# Reading a nanobody interface on ribonuclease VapC

The nanobody in this tutorial covers a mostly helical surface of ribonuclease VapC from Chloroflexota, where nonpolar and charged side chains lie side by side. Every structure and outcome here is a computed prediction, and none comes from an experiment.

Target sequence: MTYLLDTCVISEFTRRQPNERVVRWLSEADEDTLYLSVLSIGEIQHGIERLENSPRKEDLRHWLENDLILRFDKRILPLDVPTLLVWGELIGKLEREGRKLPAFDGLIAATALAHDLAIVTRNTVDFEPAGVRVFNPWEEG

Starting nanobody: QVQLQESGGGLVQPGGSLRLSCAASGSTARPYKFGWYRQPPGKQREWVATILLFGLSDYADSVKGRFAISRDNAKNTVYLQMNDLKPEDTAVYYCNADLGGDESWGQGTQVTVSS

Computed backbone of the complex, before any changes:
């Protein structure tokens, strides 16, 4: 099984005491099966830049640029034309059914669908309209 | 249970450098956290550095800027690059790994900094 990690999974590992179930799941997962979206990189950068200036903020900037991005390298998926065609199809179908999916969630879901990935997230309800496979390591395992 | 084996210690002059390695074996799980600790002669063990699964790291003030912790998750190995070594860095250095509440310790490697 290959997985697209939602931003909340990565953010858990910036906490002093991450959730033990999440830790266990990631410790046992094959890292080569774990993917990120470019959107998650942007969300993490946004979260860091909102912080007041501090040594911790600089540590997080260094970590994002020199550790996280490099570790995932080729496993950070872009928003390319094939993905955006999937996104347009998904959103168009949902809108005809009178259903709405927030823009970022729709793009994450389209990325997962385009690459046949399961989404790993704490917020499984957010992705239900998209019909994508979802896994919550905070509650499973 | 993981088994930890440190290597890379030795005798070095002040201002010199050493790179310590610690390989984890006995499990395919990647430790959530690796750490380096040291025990100077006649003193209690003290924390040196920590690195989390995706690379977020932290350091004791006494080594910040001189030491760099890193990890290779494919090899299940943690490293400590020690630059600009000082006599007060003399200690037995211990590797520590945490797999979600279960800590493992290595047996230590001696680092001696003397003129």
């Amino acid at each position: 099984m290959t997985y697209l990690l939602d931003t909340c999974v990565i953010s858990e590992f910036t906490r002093r005491q991450p959730n033990e179930r999440v830790v266990r799941w990631l410790s046992e997962a094959d890292e080569d099966t774990l993917y990120l979206s470019v959107l998650s990189i942007g969300e993490i950068q946004h979260g860091i830049e909102r912080l007041e200036n501090s040594p911790r903020k600089e540590d997080l900037r260094h970590w994002l640029e020199n550790d996280l991005i490099l570790r995932f390298d080729k496993r950070i998926l872009p928003l390319d034309v094939p993905t955006l065609l999937v996104w347009g199809e998904l959103i168009g179908k949902l809108e005809r059914e009178g259903r709405k999916l927030p823009a970022f969630d729709g793009l994450i879901a389209a990325t997962a669908l385009a690459h046949d990935l399961a989404i790993v997230t704490r917020n499984t309800v957010d992705f239900e309209p998209a019909g994508v496979r979802v896994f919550n390591p905070w509650e499973e395992g | 249970q993981v088994q930890l084996q440190e290597s890379g210690g030795g005798l070095v002059q002040p201002g010199g450098s050493l790179r310590l390695s610690c390989a984890a074996s006995g499990s395919t799980a990647r430790p959530y956290k690796f750490g380096w600790y040291r025990q100077p002669p006649g003193k209690q063990r003290e924390w040196v550095a920590t690195i989390l699964l995706f690379g977020l790291s932290d350091y004791a003030d006494s080594v910040k800027g001189r030491f760099a912790i890193s990890r290779d998750n494919a090899k299940n190995t943690v490293y400590l690059q020690m630059n600009d070594l000082k006599p007060e860095d003399t200690a037995v250095y211990y590797c520590n790994a945490d797999l979600g509440g279960d800590e493992s310790w290595g047996q230590g490697t001696q680092v001696t900094v003397s003129s």

Residues are numbered sequentially along each chain, not by an antibody scheme, and CDR1, CDR2 and CDR3 are the binder's three variable loops. Each trial mutates the baseline, meaning the best design so far, and is compared with it.

## The CDR1 and CDR2 face

Trial 1. Might F54I with G55R make this nanobody a weaker binder?

Result: Yes, far weaker in the prediction, so the baseline stays. In CDR2, F54 nestles among target I10, F13, L26, L68 and F72, with a backbone hydrogen bond to target W63, while G55 grazes target W63, D67 and R71. The variant cannot be placed reliably, and neither mutation can be blamed alone.

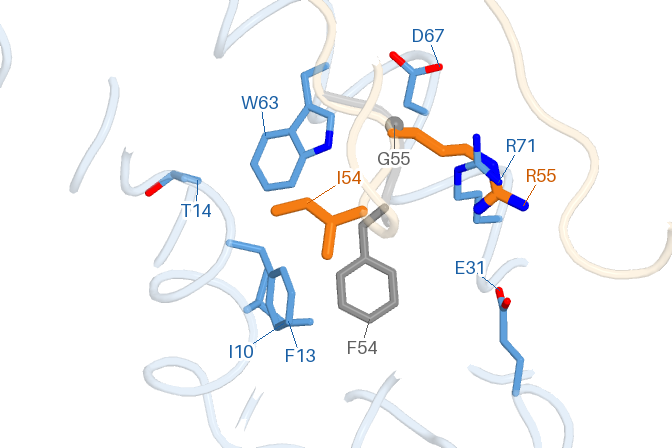
F54I and G55R, laid onto the earlier design's pose, appear near target I10, F13, W63 and R71, with old side chains gray, new ones orange and target residues blue. The close-ups each come from a single predicted structure, whose polar contacts are dashed; the discussion ignores those that don't recur across predictions.

Trial 2. Does Y32R with I51Y make a better binder?

Result: No, it is predicted to make a much worse one, and both are dropped. Y32 in CDR1 rests against target F13, P18 and V23, whereas I51 in CDR2 only brushes target R71. No dependable binding mode emerges. A charge on that nonpolar patch or extra bulk at position 51 could be responsible.

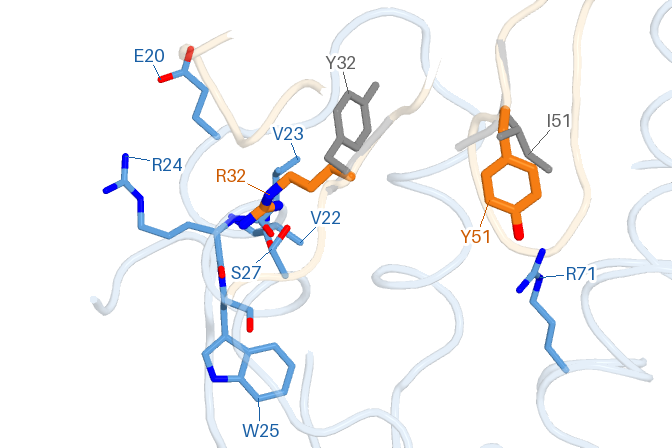
Y32R and I51Y are laid onto the earlier design's pose beside target V23, R24, S27 and R71.

Trial 3. What effect does F54L have on affinity?

Result: Predicted affinity falls sharply, and the baseline stands. Leucine is still hydrophobic but smaller than the ring that reaches from target I10 and F13 to L68 and F72. In this design it may fill the pocket too poorly, though the variant's placement is too uncertain to tell.

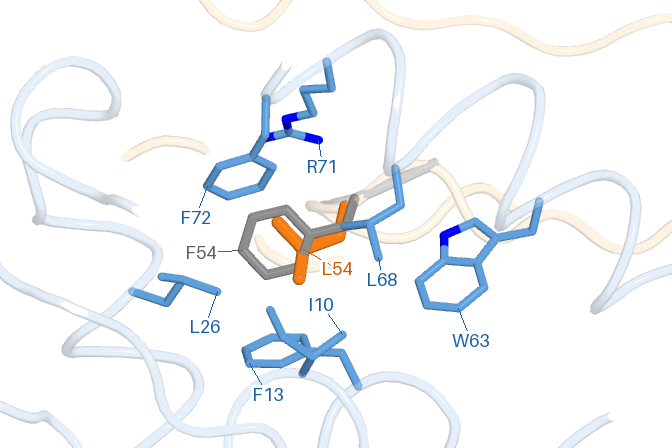
F54L is shown among target I10, F13, L26, L68 and F72.

Trial 4. Could you tell me whether Y32F loses or gains affinity?

Result: Neither, by the prediction, so tyrosine stays. Phenylalanine meets the same target F13, P18 and V23, although binder R30 stops packing against target E31. The tyrosine hydroxyl therefore seems to add little to what the ring provides.

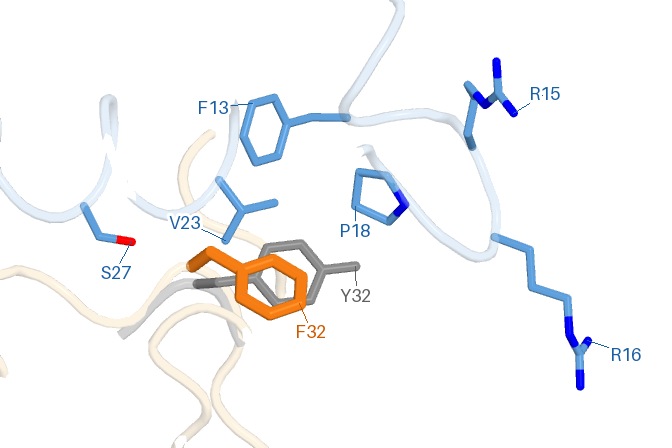
Y32F is shown with target F13, P18 and V23.

Trial 5. What does L56K do to binding?

Result: Decline, predicted to be steep, and leucine is retained. L56 in CDR2 lies against target T14, L60 and W63. The lysine variant finds no convincing position on the target, plausibly because burying a charge on this largely nonpolar surface is costly.

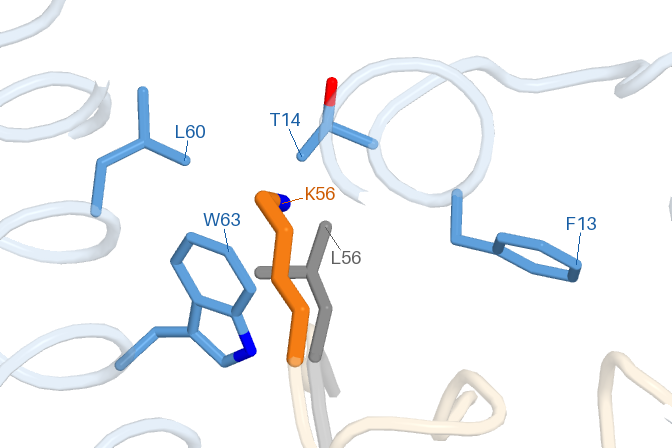
L56K is shown with target F13, T14, L60 and W63.

## CDR3 and its neighbouring loops

Trial 6. Would you say G100P binds more tightly or more loosely than the baseline?

Result: More tightly, as modelled, and it becomes the baseline. Glycine in CDR3 scarcely reaches target V23, but proline sits against both V23 and R24. Its ring adds nonpolar surface and restricts the backbone, and either effect may help.

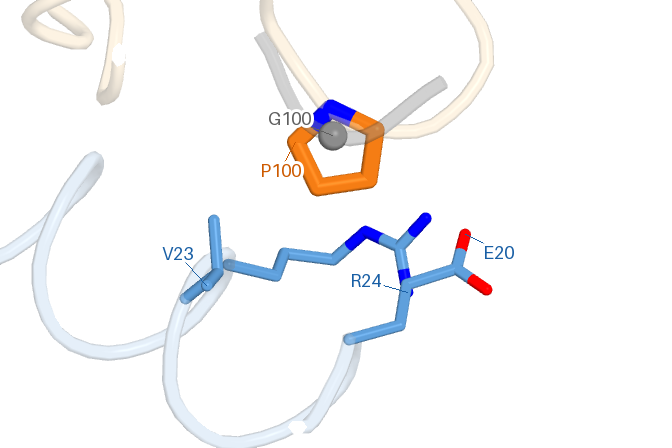
G100P is shown beside target E20, V23 and R24.

Trial 7. Might Y32W with F54L weaken binding?

Result: No, predicted binding is in fact stronger, and both mutations join the baseline. Binder position 32 keeps target V23 and trades F13 for P18. L54 keeps target I10, F13 and L26 and the backbone hydrogen bond to W63, but gives up L68 and F72. Binder R30 also loses its salt bridge to target E31.

These contacts do not readily explain the gain. Since F54L alone fares badly in trial 3, its effect seems to depend on its company, whether W32, P100 or both.

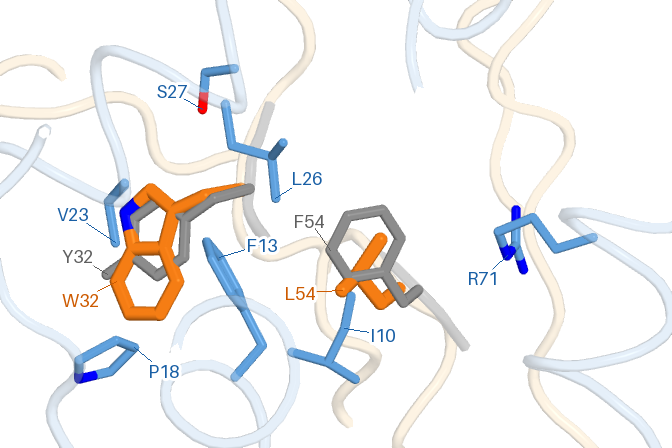
Y32W and F54L are shown with target I10, F13, P18, V23 and L26.

Trial 8. Does L52I improve the binder?

Result: No, it is predicted to bind worse and is set aside. L52 in CDR2 skims target F13 and R15. Isoleucine settles against F13, but binder L53 loses its own contact with that ring, so the new contact may displace a more useful one.

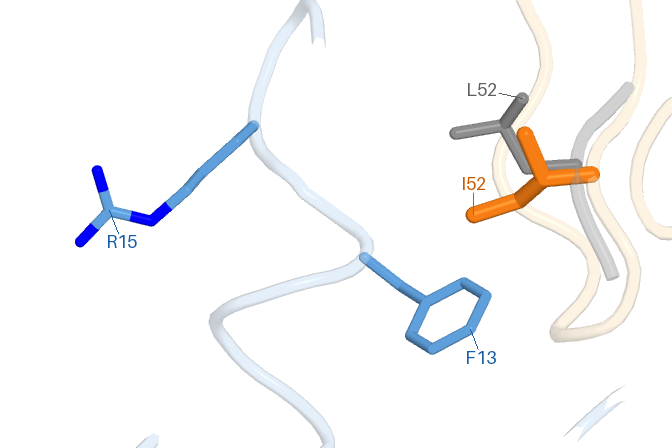
L52I is shown next to target F13 and R15.

Trial 9. How does G101L affect affinity?

Result: Computed affinity decreases greatly, so glycine remains. G101 in CDR3 makes only glancing contact with target E20, and the variant has no trustworthy placement. Leucine may sit poorly beside that acidic residue, or the loop may need a backbone shape that glycine allows.

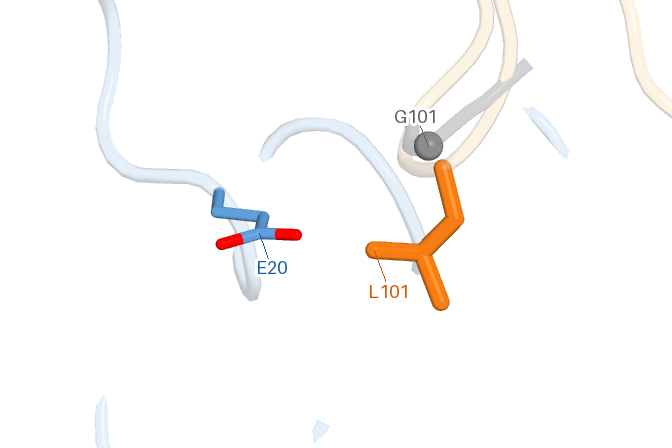
G101L is shown near target E20.

Trial 10. Can you tell whether L52P with P100I loses or gains affinity?

Result: It loses a great deal of predicted affinity, and neither mutation is kept. The pair replaces the proline lying on target V23 and R24 and puts another into CDR2, near target F13 and R15. Either change could distort a loop, but without a reliable complex the cause stays open.

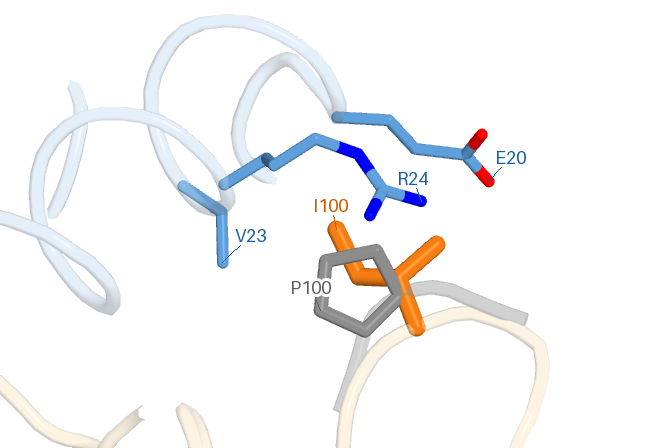
P100I is shown with target E20, V23 and R24.

## Along CDR2

Trial 11. Which verdict describes the binding consequence of L56A?

Result: Decline, a large one in the prediction, leaving the baseline unchanged. Alanine keeps target W63 but no longer reaches T14 or L60, and a new contact between binder L54 and target F72 does not compensate. Together with L56K, this suggests that the position needs both bulk and nonpolar character.

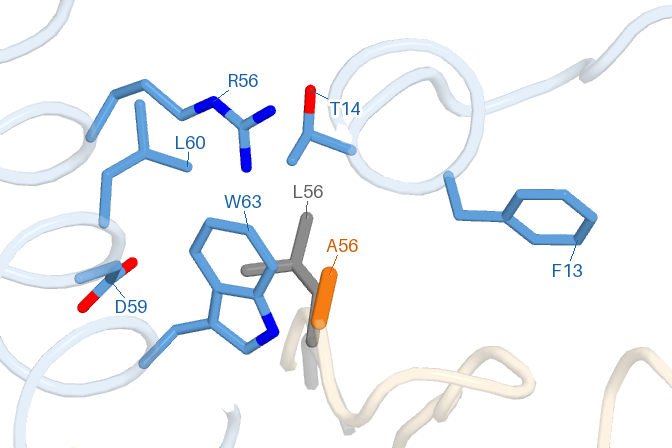
L56A is shown with target T14, L60 and W63.

Trial 12. Would you expect S57A to bind more tightly or more loosely?

Result: More tightly, the prediction says, and the mutation is carried forward. Neither serine nor alanine has lasting contact with the target, yet binder L54 now reaches target F72. The benefit may be indirect, through the shape of the loop, although trial 11 shows that this contact alone guarantees nothing.

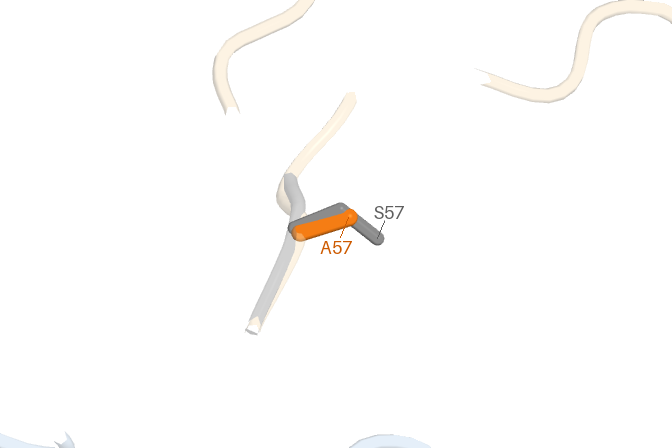
S57A is shown with no target residue close enough to be drawn.

Trial 13. Might L53G with L54I give a weaker binder?

Result: Yes, a far weaker one as computed, and the baseline holds. L53 leans on target F13 and L26, and L54 meets both as well as I10 and F72. The variant cannot be positioned with confidence. Removing one side chain and moving the branch point of the next probably disrupts their shared packing.

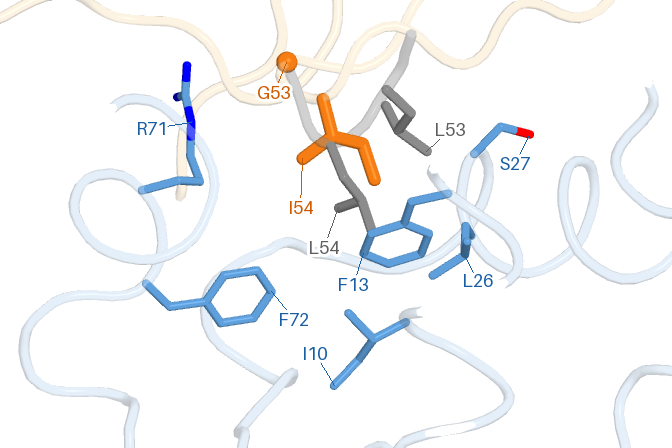
L53G and L54I are shown among target I10, F13, L26 and F72.

Trial 14. Does L52I with G55R make a better binder?

Result: No, predicted binding is much worse, and the pair is discarded. Both original residues touch the target lightly, L52 at F13 and R15, and G55 at W63, D67 and R71. No credible complex results. L52I is already unfavorable in trial 8, and arginine may add crowding where glycine takes little room.

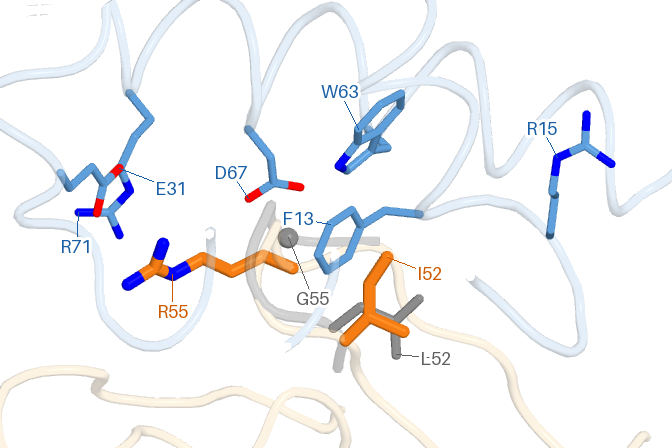
L52I and G55R are shown with target F13, R15, W63, D67 and R71.

Trial 15. What happens to affinity with L53Y and L56R?

Result: Modelled affinity drops steeply, so both leucines stay. Tyrosine may be too large for the space beside target F13 and L26, while arginine brings charge toward target T14, L60 and W63, as lysine does in trial 5. The variant's placement is unresolved, and the two effects cannot be separated.

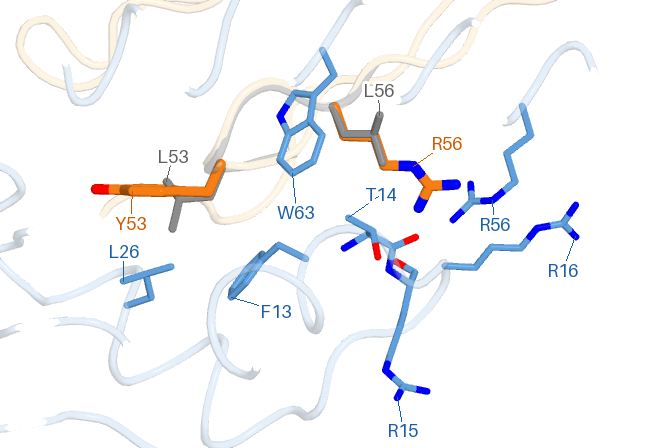
L53Y and L56R are laid onto the earlier design's pose near target F13, T14, L26 and W63.

Trial 16. Could you say whether L54I with G55R loses or gains affinity?

Result: It loses heavily in the prediction and is not adopted. I54 touches target F13 and W63, with backbone hydrogen bonds to target W63 and R71, but leaves I10, L26 and F72. R55 forms a salt bridge with target D67 while lying close to the like charge of target R71.

Elsewhere, binder A29 loses target S27 and E28, binder L53 exchanges target F13 for S27, and binder W32 gains F13. Lost packing and charge repulsion plausibly outweigh the new salt bridge.

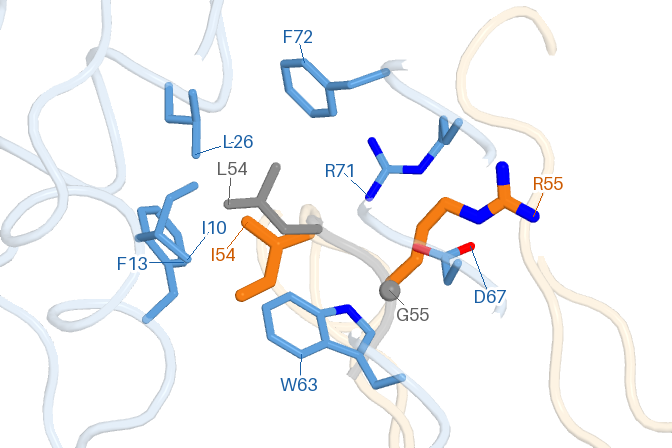
L54I and G55R are shown with target F13, W63, D67 and R71.

## The whole interface

The best design comes from trial 12 and carries Y32W, F54L, S57A and G100P. It is predicted to bind far better than the starting nanobody, with moderate confidence in its modelled interface.

Final nanobody: QVQLQESGGGLVQPGGSLRLSCAASGSTARPWKFGWYRQPPGKQREWVATILLLGLADYADSVKGRFAISRDNAKNTVYLQMNDLKPEDTAVYYCNADLPGDESWGQGTQVTVSS

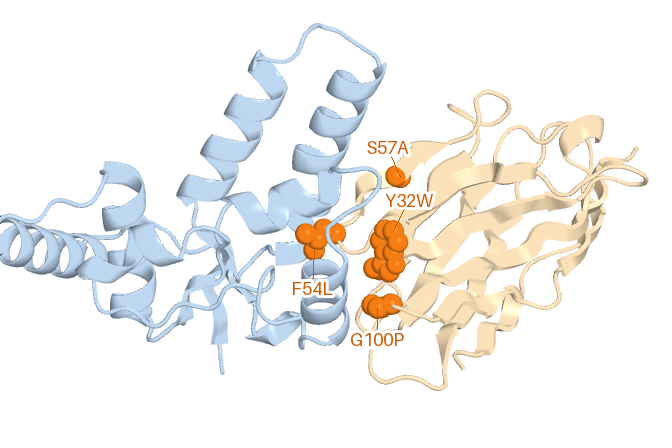
The final complex shows the target in pale blue and the binder in pale orange, with side chains that differ from the start as orange spheres.

The predictions favor a nonpolar CDR2. Binder L53 and L54 together cover target I10, F13, L26 and F72, while L56 spans target T14, L60 and W63. Leucine at position 54 is favored only in designs that also have W32 and P100. Alanine is preferred to serine at position 57, apparently without touching the target.

Around this core, the predictions favor an aromatic ring at binder position 32, against target P18 and V23, and proline at position 100, against target V23 and R24. Polar contacts, untested by mutation, complete the interface: binder R30 hydrogen-bonds to the target backbone at L26, S27 and A29, binder N73 bonds to target E31, and binder K64 pairs with target D59.

They disfavor a positive charge or a small side chain at binder position 56, isoleucine at 52 and leucine at 101. Isoleucine at 54 and arginine at 55 also look best avoided, although each appears only alongside another mutation.